Mutations in a minibinder against Piroplasmida profilin

The target was profilin from Piroplasmida: MADWVPTIKQLALADNACYGCGIANAEDGELFSAADIDHDDLCWDSVYRDPYEFEATDENGQPIKHQITEKATIMEVFEKRRSSIGIFIGGNKYTFANYDDDCPVGDYTFKCVSAAKNKGGAHLVKTPGGYIVICVFDENRGQNKTASRMAAFALAEYMAANGY

The starting design was a 72-residue minibinder: SALAEIIKRLRKQFRQWLKRGIFTASDFSDGDDEDFDDDNLSEDQINELFLKFLEQIAGFLQSQLRLLEAAQ

Predicted structure:
Amino acid sequence: MADWVPTIKQLALADNACYGCGIANAEDGELFSAADIDHDDLCWDSVYRDPYEFEATDENGQPIKHQITEKATIMEVFEKRRSSIGIFIGGNKYTFANYDDDCPVGDYTFKCVSAAKNKGGAHLVKTPGGYIVICVFDENRGQNKTASRMAAFALAEYMAANGY
Amino acid sequence: SALAEIIKRLRKQFRQWLKRGIFTASDFSDGDDEDFDDDNLSEDQINELFLKFLEQIAGFLQSQLRLLEAAQ
């Protein structure tokens, strides 16, 4: 079994492109590996948190609570091309911004999702081999959506080239 | 040089991304120029957007160079 943390750090986290990155199995959303810029080893917390309640406001301005399973919010977007309650990654809510079914990167074509939050965002890239690369960025850390998207593309391209 | 080859591939890819709407002119806006029509970009406009793209991904370029230098 290859340890993917060094590869994630080298291809996705290097040069402050994003602060956290995960690789999930596209079939069930389970994380295969994850790392962030604040830890030397495997770190899930920047990508998936355990299920929790999220309080929102309904159409009438009244409090409503949602039970959040973060992997389920991601799977919904790839399966249905929509987001009913938002995309939740690492305890943060992102607004679904865009889905591209045929995103060309080098010799490969990926399914790509972009999600946004105030001064930050996420890029999710599904490889032909059935994995989802998840990169999160924060403008307060000096990151930007363009560099973080390139990081997600770079890791996804590397995975596709190696049969993933 | 290795950097020149990386830039050449990125330029070709970036044109494809603009054509497909993967990136748009607004992704590189400084908040002032809304003249750009993504469906009808001039060559000069494409070059301007590409330079802004390169500025935003300077770290990625450095990473690619380090990887090429490490390759045998």

All structures and binding changes described here were predicted by a computational model, not measured.

The first design carried arginine in place of binder Gln62, and predicted binding was stronger. Gln62, in the second helix, had only grazed target Asp15. The longer, positively charged arginine formed a salt bridge with it, which probably explained the gain. This design became the baseline.

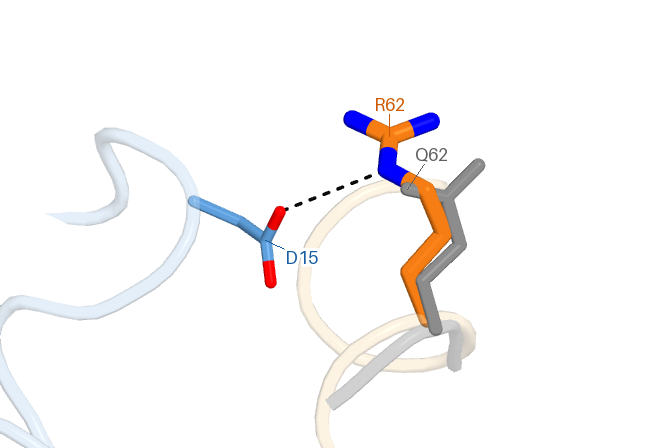
Arginine in place of binder Gln62 near target Asp15, with the old side chain gray, the new one orange and target residues blue. The close-ups each come from a single predicted structure, whose polar contacts are dashed; only those that persist from model to model count as bonds in the text.

Asparagine in place of Gln13, in the binder's first helix, was computed to be unfavorable. Glutamine had hydrogen-bonded to the target backbone at Pro104 and Gly106. Asparagine, shorter by a methylene, reached only Gly106, and a new salt bridge from binder Arg9 to target Glu157 evidently did not compensate.

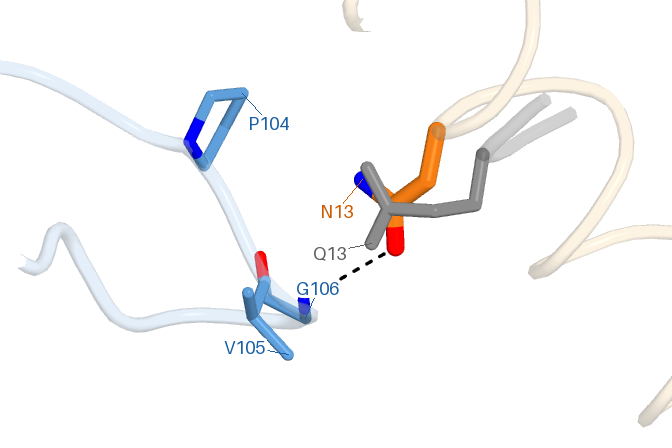
Asparagine in place of binder Gln13, with target Pro104, Val105 and Gly106.

Combining asparagine in place of Gln13 with histidine in place of Arg20 made predicted binding much weaker. Asn13 now scarcely met target Gly106. His20, also in the first helix, kept the hydrogen bond to the backbone of target Asp102 and lay against Pro104, but the salt bridge to target Asp100 became a hydrogen bond. Weakening both neighboring sites may have compounded the cost.

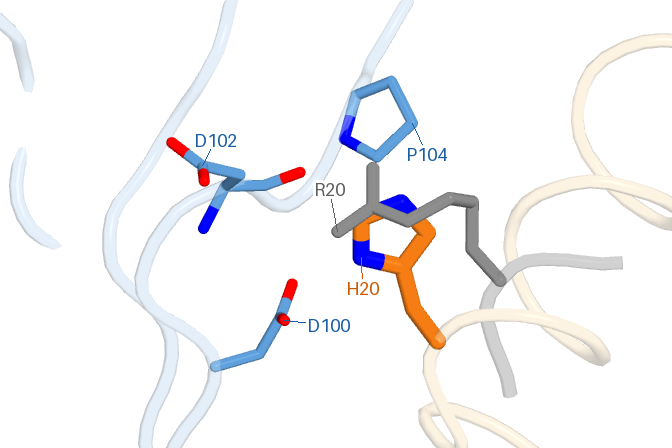
Histidine in place of binder Arg20, with target Asp100, Asp102 and Pro104.

Glutamate in place of Gly59, together with glutamine in place of Arg62, was strongly disfavored by the calculation. The reversion removed the salt bridge to target Asp15, while Glu59 brought a negative charge against that same aspartate. Lost attraction and added repulsion probably both contributed.

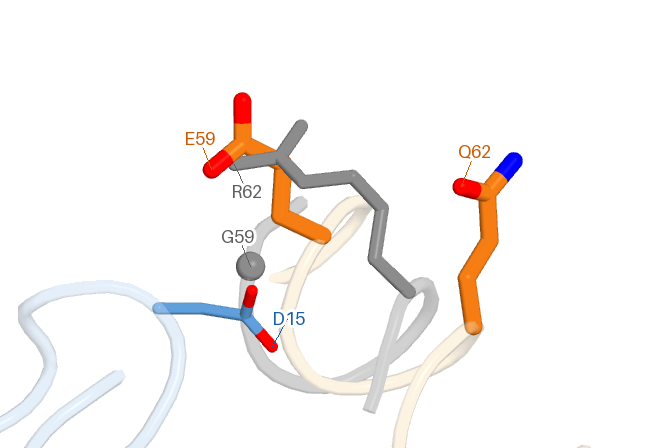
Glutamate in place of binder Gly59 and glutamine in place of Arg62, with target Asp15.

Tryptophan in place of Gln13 and leucine in place of Phe60 were together predicted to destabilize the complex greatly. Trp13 rested on target Gly106 without glutamine's hydrogen bonds. Leu60, in the second helix, kept phenylalanine's contact with target Met150 and added Ala14, Asp15 and Ala151, but binder Arg62 and Ser63 lost their bonds to Asp15. The two mutations' effects could not be separated.

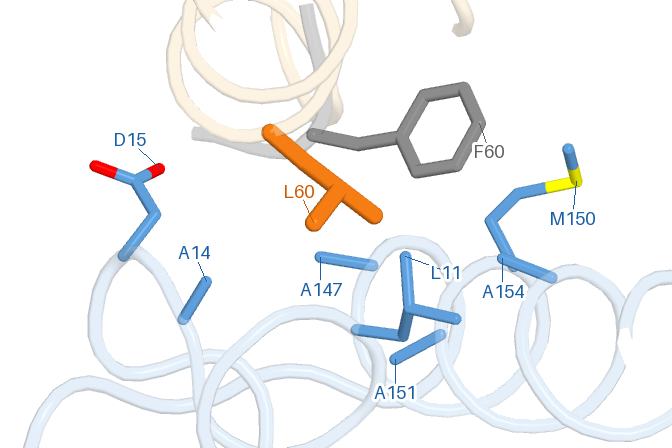
Leucine in place of binder Phe60, with nearby target residues including Ala14, Met150 and Ala151.

With valine in place of Leu67, late in the binder's second helix, predicted binding was weaker. Both side chains lay against target Gln10, so the contacts offered no clear explanation. Valine's smaller size and poorer helix propensity were possible causes.

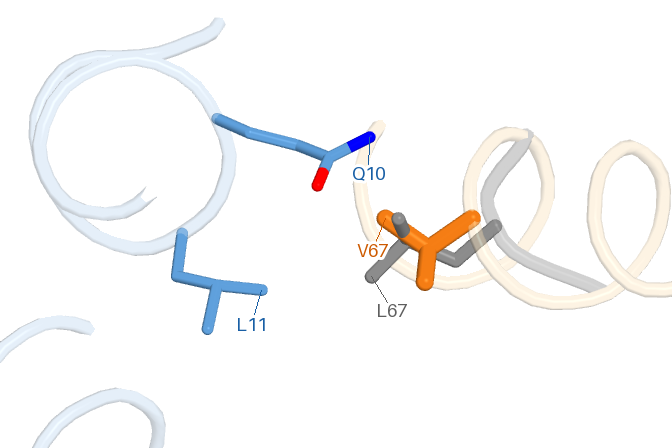
Valine in place of binder Leu67, with target Gln10 and Leu11.

Alanine in place of Ile22, in the loop between the binder's helices, was computed to be highly unfavorable. The backbone hydrogen bond to target Arg149 survived, but packing against target Asp100, Cys103 and Pro104 disappeared. A methyl group was apparently too small to fill this space.

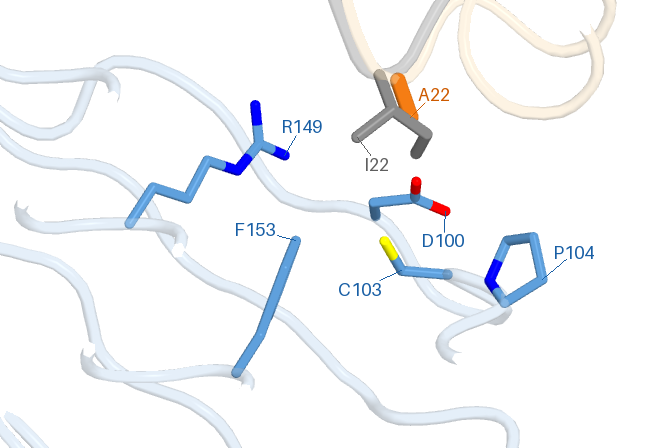
Alanine in place of binder Ile22, with target Asp100, Cys103, Pro104, Arg149 and Phe153.

The calculation strongly disfavored tyrosine in place of Phe53. This second-helix phenylalanine had packed against target Thr146 and Met150, and the mutant could not be docked with confidence. The site may have lacked room or a bonding partner for the hydroxyl, though the uncertain structure could not show this.

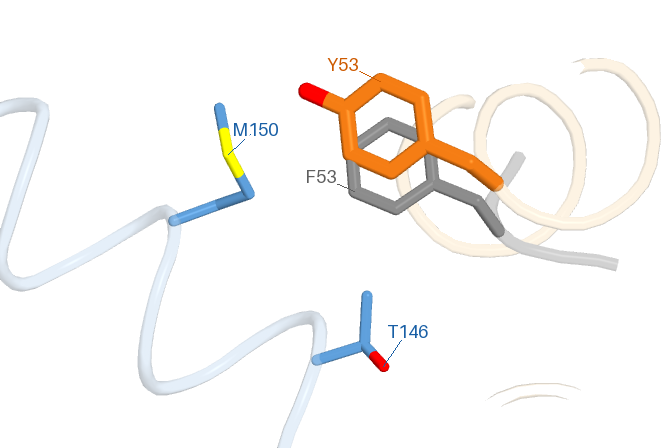
Tyrosine in place of binder Phe53, with target Thr146 and Met150.

Isoleucine in place of Leu10, paired with lysine in place of Ser63, gave much weaker predicted binding. In the first helix, Ile10 lost leucine's marginal contact with target Met150. In the second, Lys63 bonded to the backbone of target Leu11, abandoning serine's partner, Asp15, and the salt bridge from binder Arg62 also disappeared. Either mutation could have been responsible.

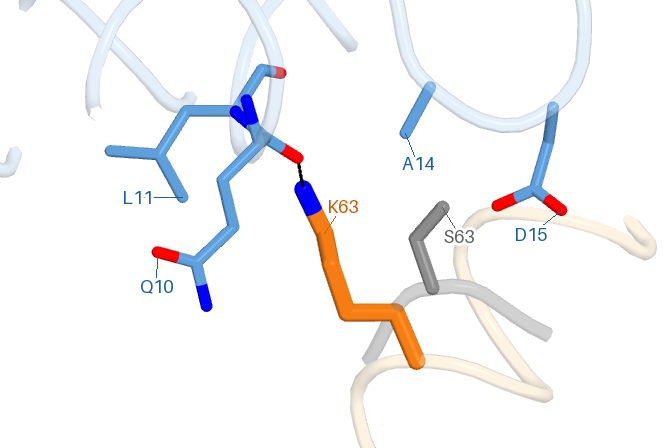
Lysine in place of binder Ser63, with target Gln10, Leu11, Ala14 and Asp15.

Histidine in place of Arg20 with glutamine in place of Ser63 left predicted binding essentially unchanged. His20 gave up the salt bridge to target Asp100 but packed on Asp102 and Pro104. Gln63 exchanged target Asp15 for a hydrogen bond to the Gln10 backbone and contact with Ala14. The mutations may have been individually harmless or may have offset each other, and neither was carried forward.

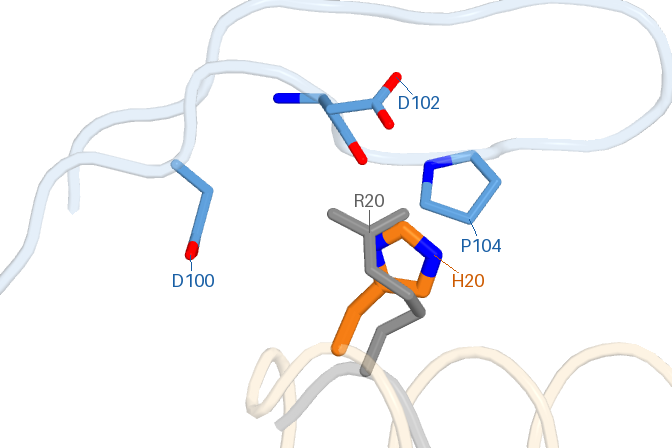
Histidine in place of binder Arg20, with target Asp100, Asp102 and Pro104.

Glutamate in place of Arg62 was predicted to destabilize the complex. It found no stable partner, and binder Ser63 and Arg66 also lost their bonds to target Asp15. The order of preference, arginine over both glutamine and glutamate, was consistent with attraction to that aspartate.

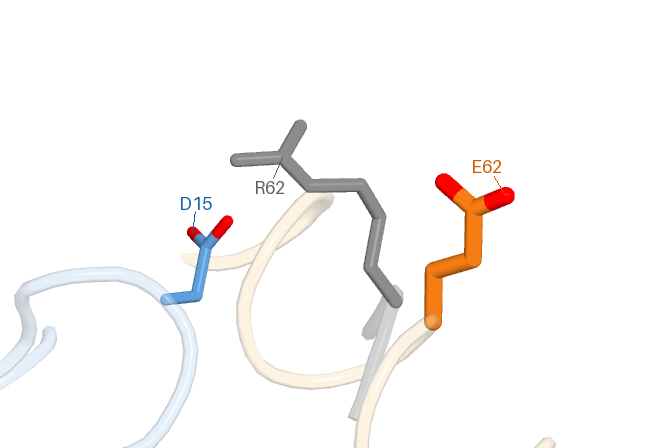
Glutamate in place of binder Arg62, with target Asp15.

For histidine in place of Phe23, in the binder's loop, predicted binding was far weaker. Phenylalanine had lain against target Thr146 and Arg149, and the mutant yielded no reliable binding arrangement. A smaller, more polar ring may have been a poor substitute for that nonpolar surface.

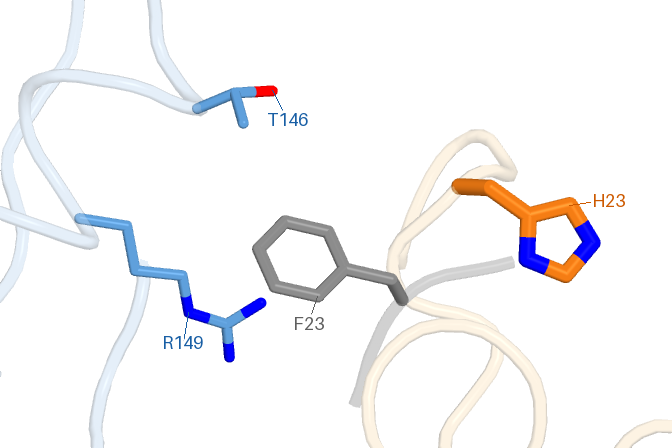
Histidine in place of binder Phe23, laid onto the baseline's pose, with target Thr146 and Arg149.

Glutamate in place of Arg9 together with tyrosine in place of Phe60 was favored by the calculation. Neither residue at binder position 9 held a steady target contact. Tyr60 retained target Met150, spread onto Ala14, Asp15, Ala17 and Ala151, and hydrogen-bonded to the Leu11 backbone, while its own backbone bonded to Asp15. Binder Arg62, Ser63 and Arg66 lost their bonds to that aspartate. The tyrosine was the likelier source of the gain, but it was not tested alone. This design became the baseline, with Arg62 retained.

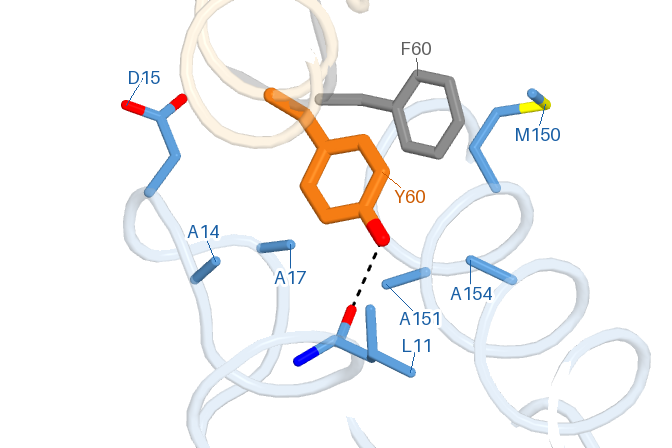
Tyrosine in place of binder Phe60, with target Leu11, Ala14, Asp15, Ala17, Met150, Ala151 and Ala154.

On this baseline, arginine in place of Ser63 was computed to be unfavorable. Serine had only brushed target Ala14 and Asp15, whereas arginine bonded to the Leu11 and Ala14 backbones and formed a salt bridge with Asp15. However, binder Tyr60 lost its hold on target Leu11 and Ala14, suggesting that the two side chains competed for one site.

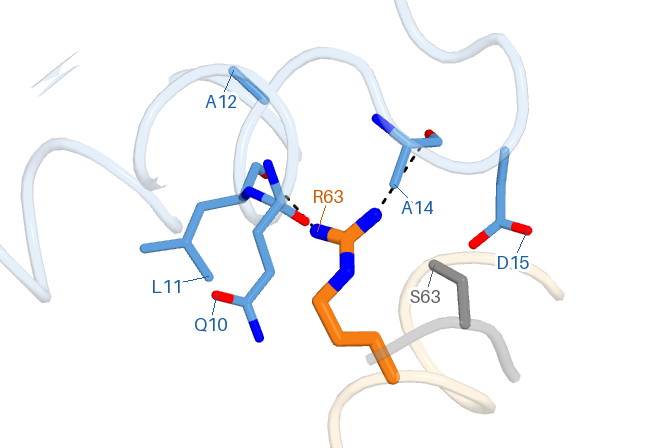
Arginine in place of binder Ser63, with target Gln10, Leu11, Ala12, Ala14 and Asp15.

Glutamate in place of Gln56, combined with arginine in place of Ser63, was predicted to be strongly destabilizing. Arg63 again engaged target Leu11, Ala14 and Asp15 as binder Tyr60 lost contacts there. Glu56, in the second helix, preserved glutamine's hydrogen bond and packing with target Thr146. The larger penalty than with Arg63 alone implicated the glutamate, although its contacts did not show why.

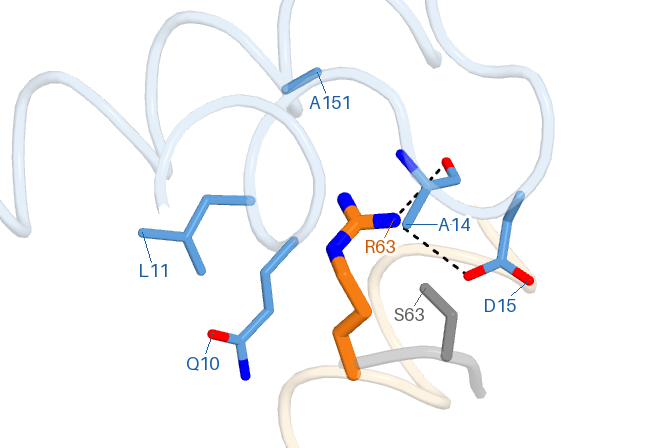
Arginine in place of binder Ser63, with target Gln10, Leu11, Ala14, Asp15 and Ala151.

The calculation disfavored asparagine in place of Gln13 alongside threonine in place of Glu34. Binder position 34, in the loop, had no steady target contact either way. Asn13 touched target Val105 and bonded to Gly106 but again missed the Pro104 backbone, and binder Tyr60 lost its bond to target Leu11. The result resembled that of Asn13 alone on the earlier baseline.

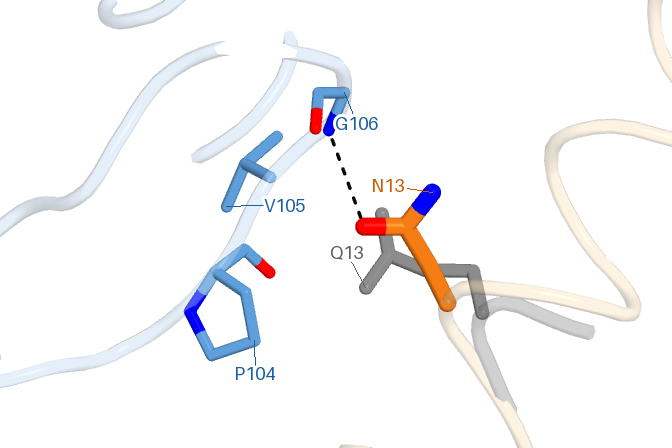
Asparagine in place of binder Gln13, with target Pro104, Val105 and Gly106.

Leucine in place of Gln16 and glutamate in place of Ile57 were jointly computed to be very unfavorable. Leu16, in the first helix, sat more closely on target Pro104, while binder Trp17 and Arg20 lost their packing there. Glu57, in the second helix, bonded to the backbone of target Ala147 but placed a charge where isoleucine had packed against Thr146, Ala147 and Met150. Burying that charge was a plausible cost, though it was not isolated.

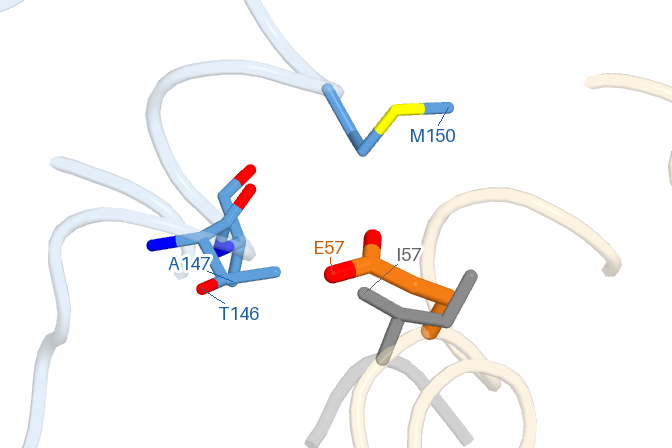
Glutamate in place of binder Ile57, with target Thr146, Ala147 and Met150.

With asparagine in place of Gln13 and arginine in place of Ser63, predicted binding was weaker. Asn13 lacked the bond to target Pro104, and Arg63 bonded to target Leu11, Ala14 and Asp15 while binder Tyr60 lost its bond to Leu11. Both changes echoed the single mutations.

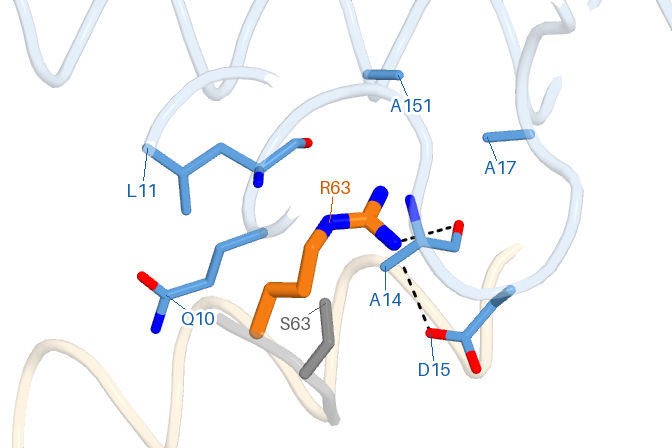
Arginine in place of binder Ser63, with the old binder laid onto the new pose and target residues including Leu11, Ala14 and Asp15.

The best design carried glutamate in place of Arg9, tyrosine in place of Phe60 and arginine in place of Gln62. Its interface was modelled with confidence, and its predicted binding was stronger than that of the starting design.

Its sequence was: SALAEIIKELRKQFRQWLKRGIFTASDFSDGDDEDFDDDNLSEDQINELFLKFLEQIAGYLRSQLRLLEAAQ

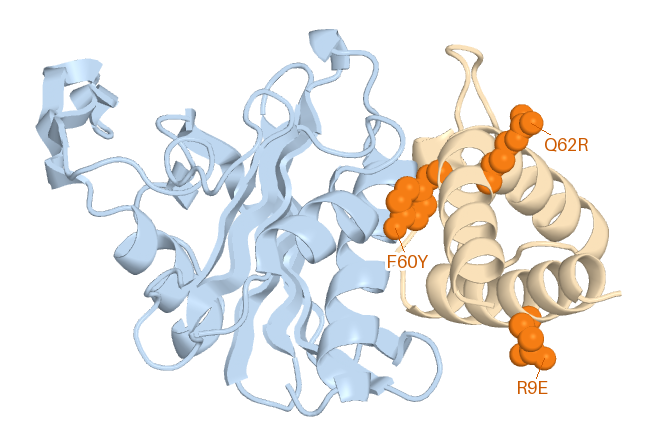
The final complex, with the target pale blue, the binder pale orange and side chains differing from the start shown as orange spheres.

Overall, the predictions favored nonpolar binder side chains along the target helix from Thr146 to Phe153: a bulky aliphatic residue at Ile22, phenylalanines at 23 and 53, and probably isoleucine at 57. Binder Trp17, against target Pro104, Met150 and Phe153, and binder Asp27, paired with target Lys145, also carried the interface but were never varied. The target backbone at Pro104 and Gly106 was best served by glutamine at binder position 13, and leucine was preferred to valine at 67. Binder Arg20 paired with target Asp100, although histidine was tolerated there in one combination.

Around target Leu11 to Ala17, the predictions favored binder Tyr60, tested only with Glu9, and serine over arginine at 63. Arg62 helped beside target Asp15, though its salt bridge was absent from the best design. They argued against acidic binder residues near that aspartate and probably at 56 and 57, against shortening Gln13 or Ile22, against more polar rings at 23 and 53, and against gaining salt bridges at the expense of Tyr60.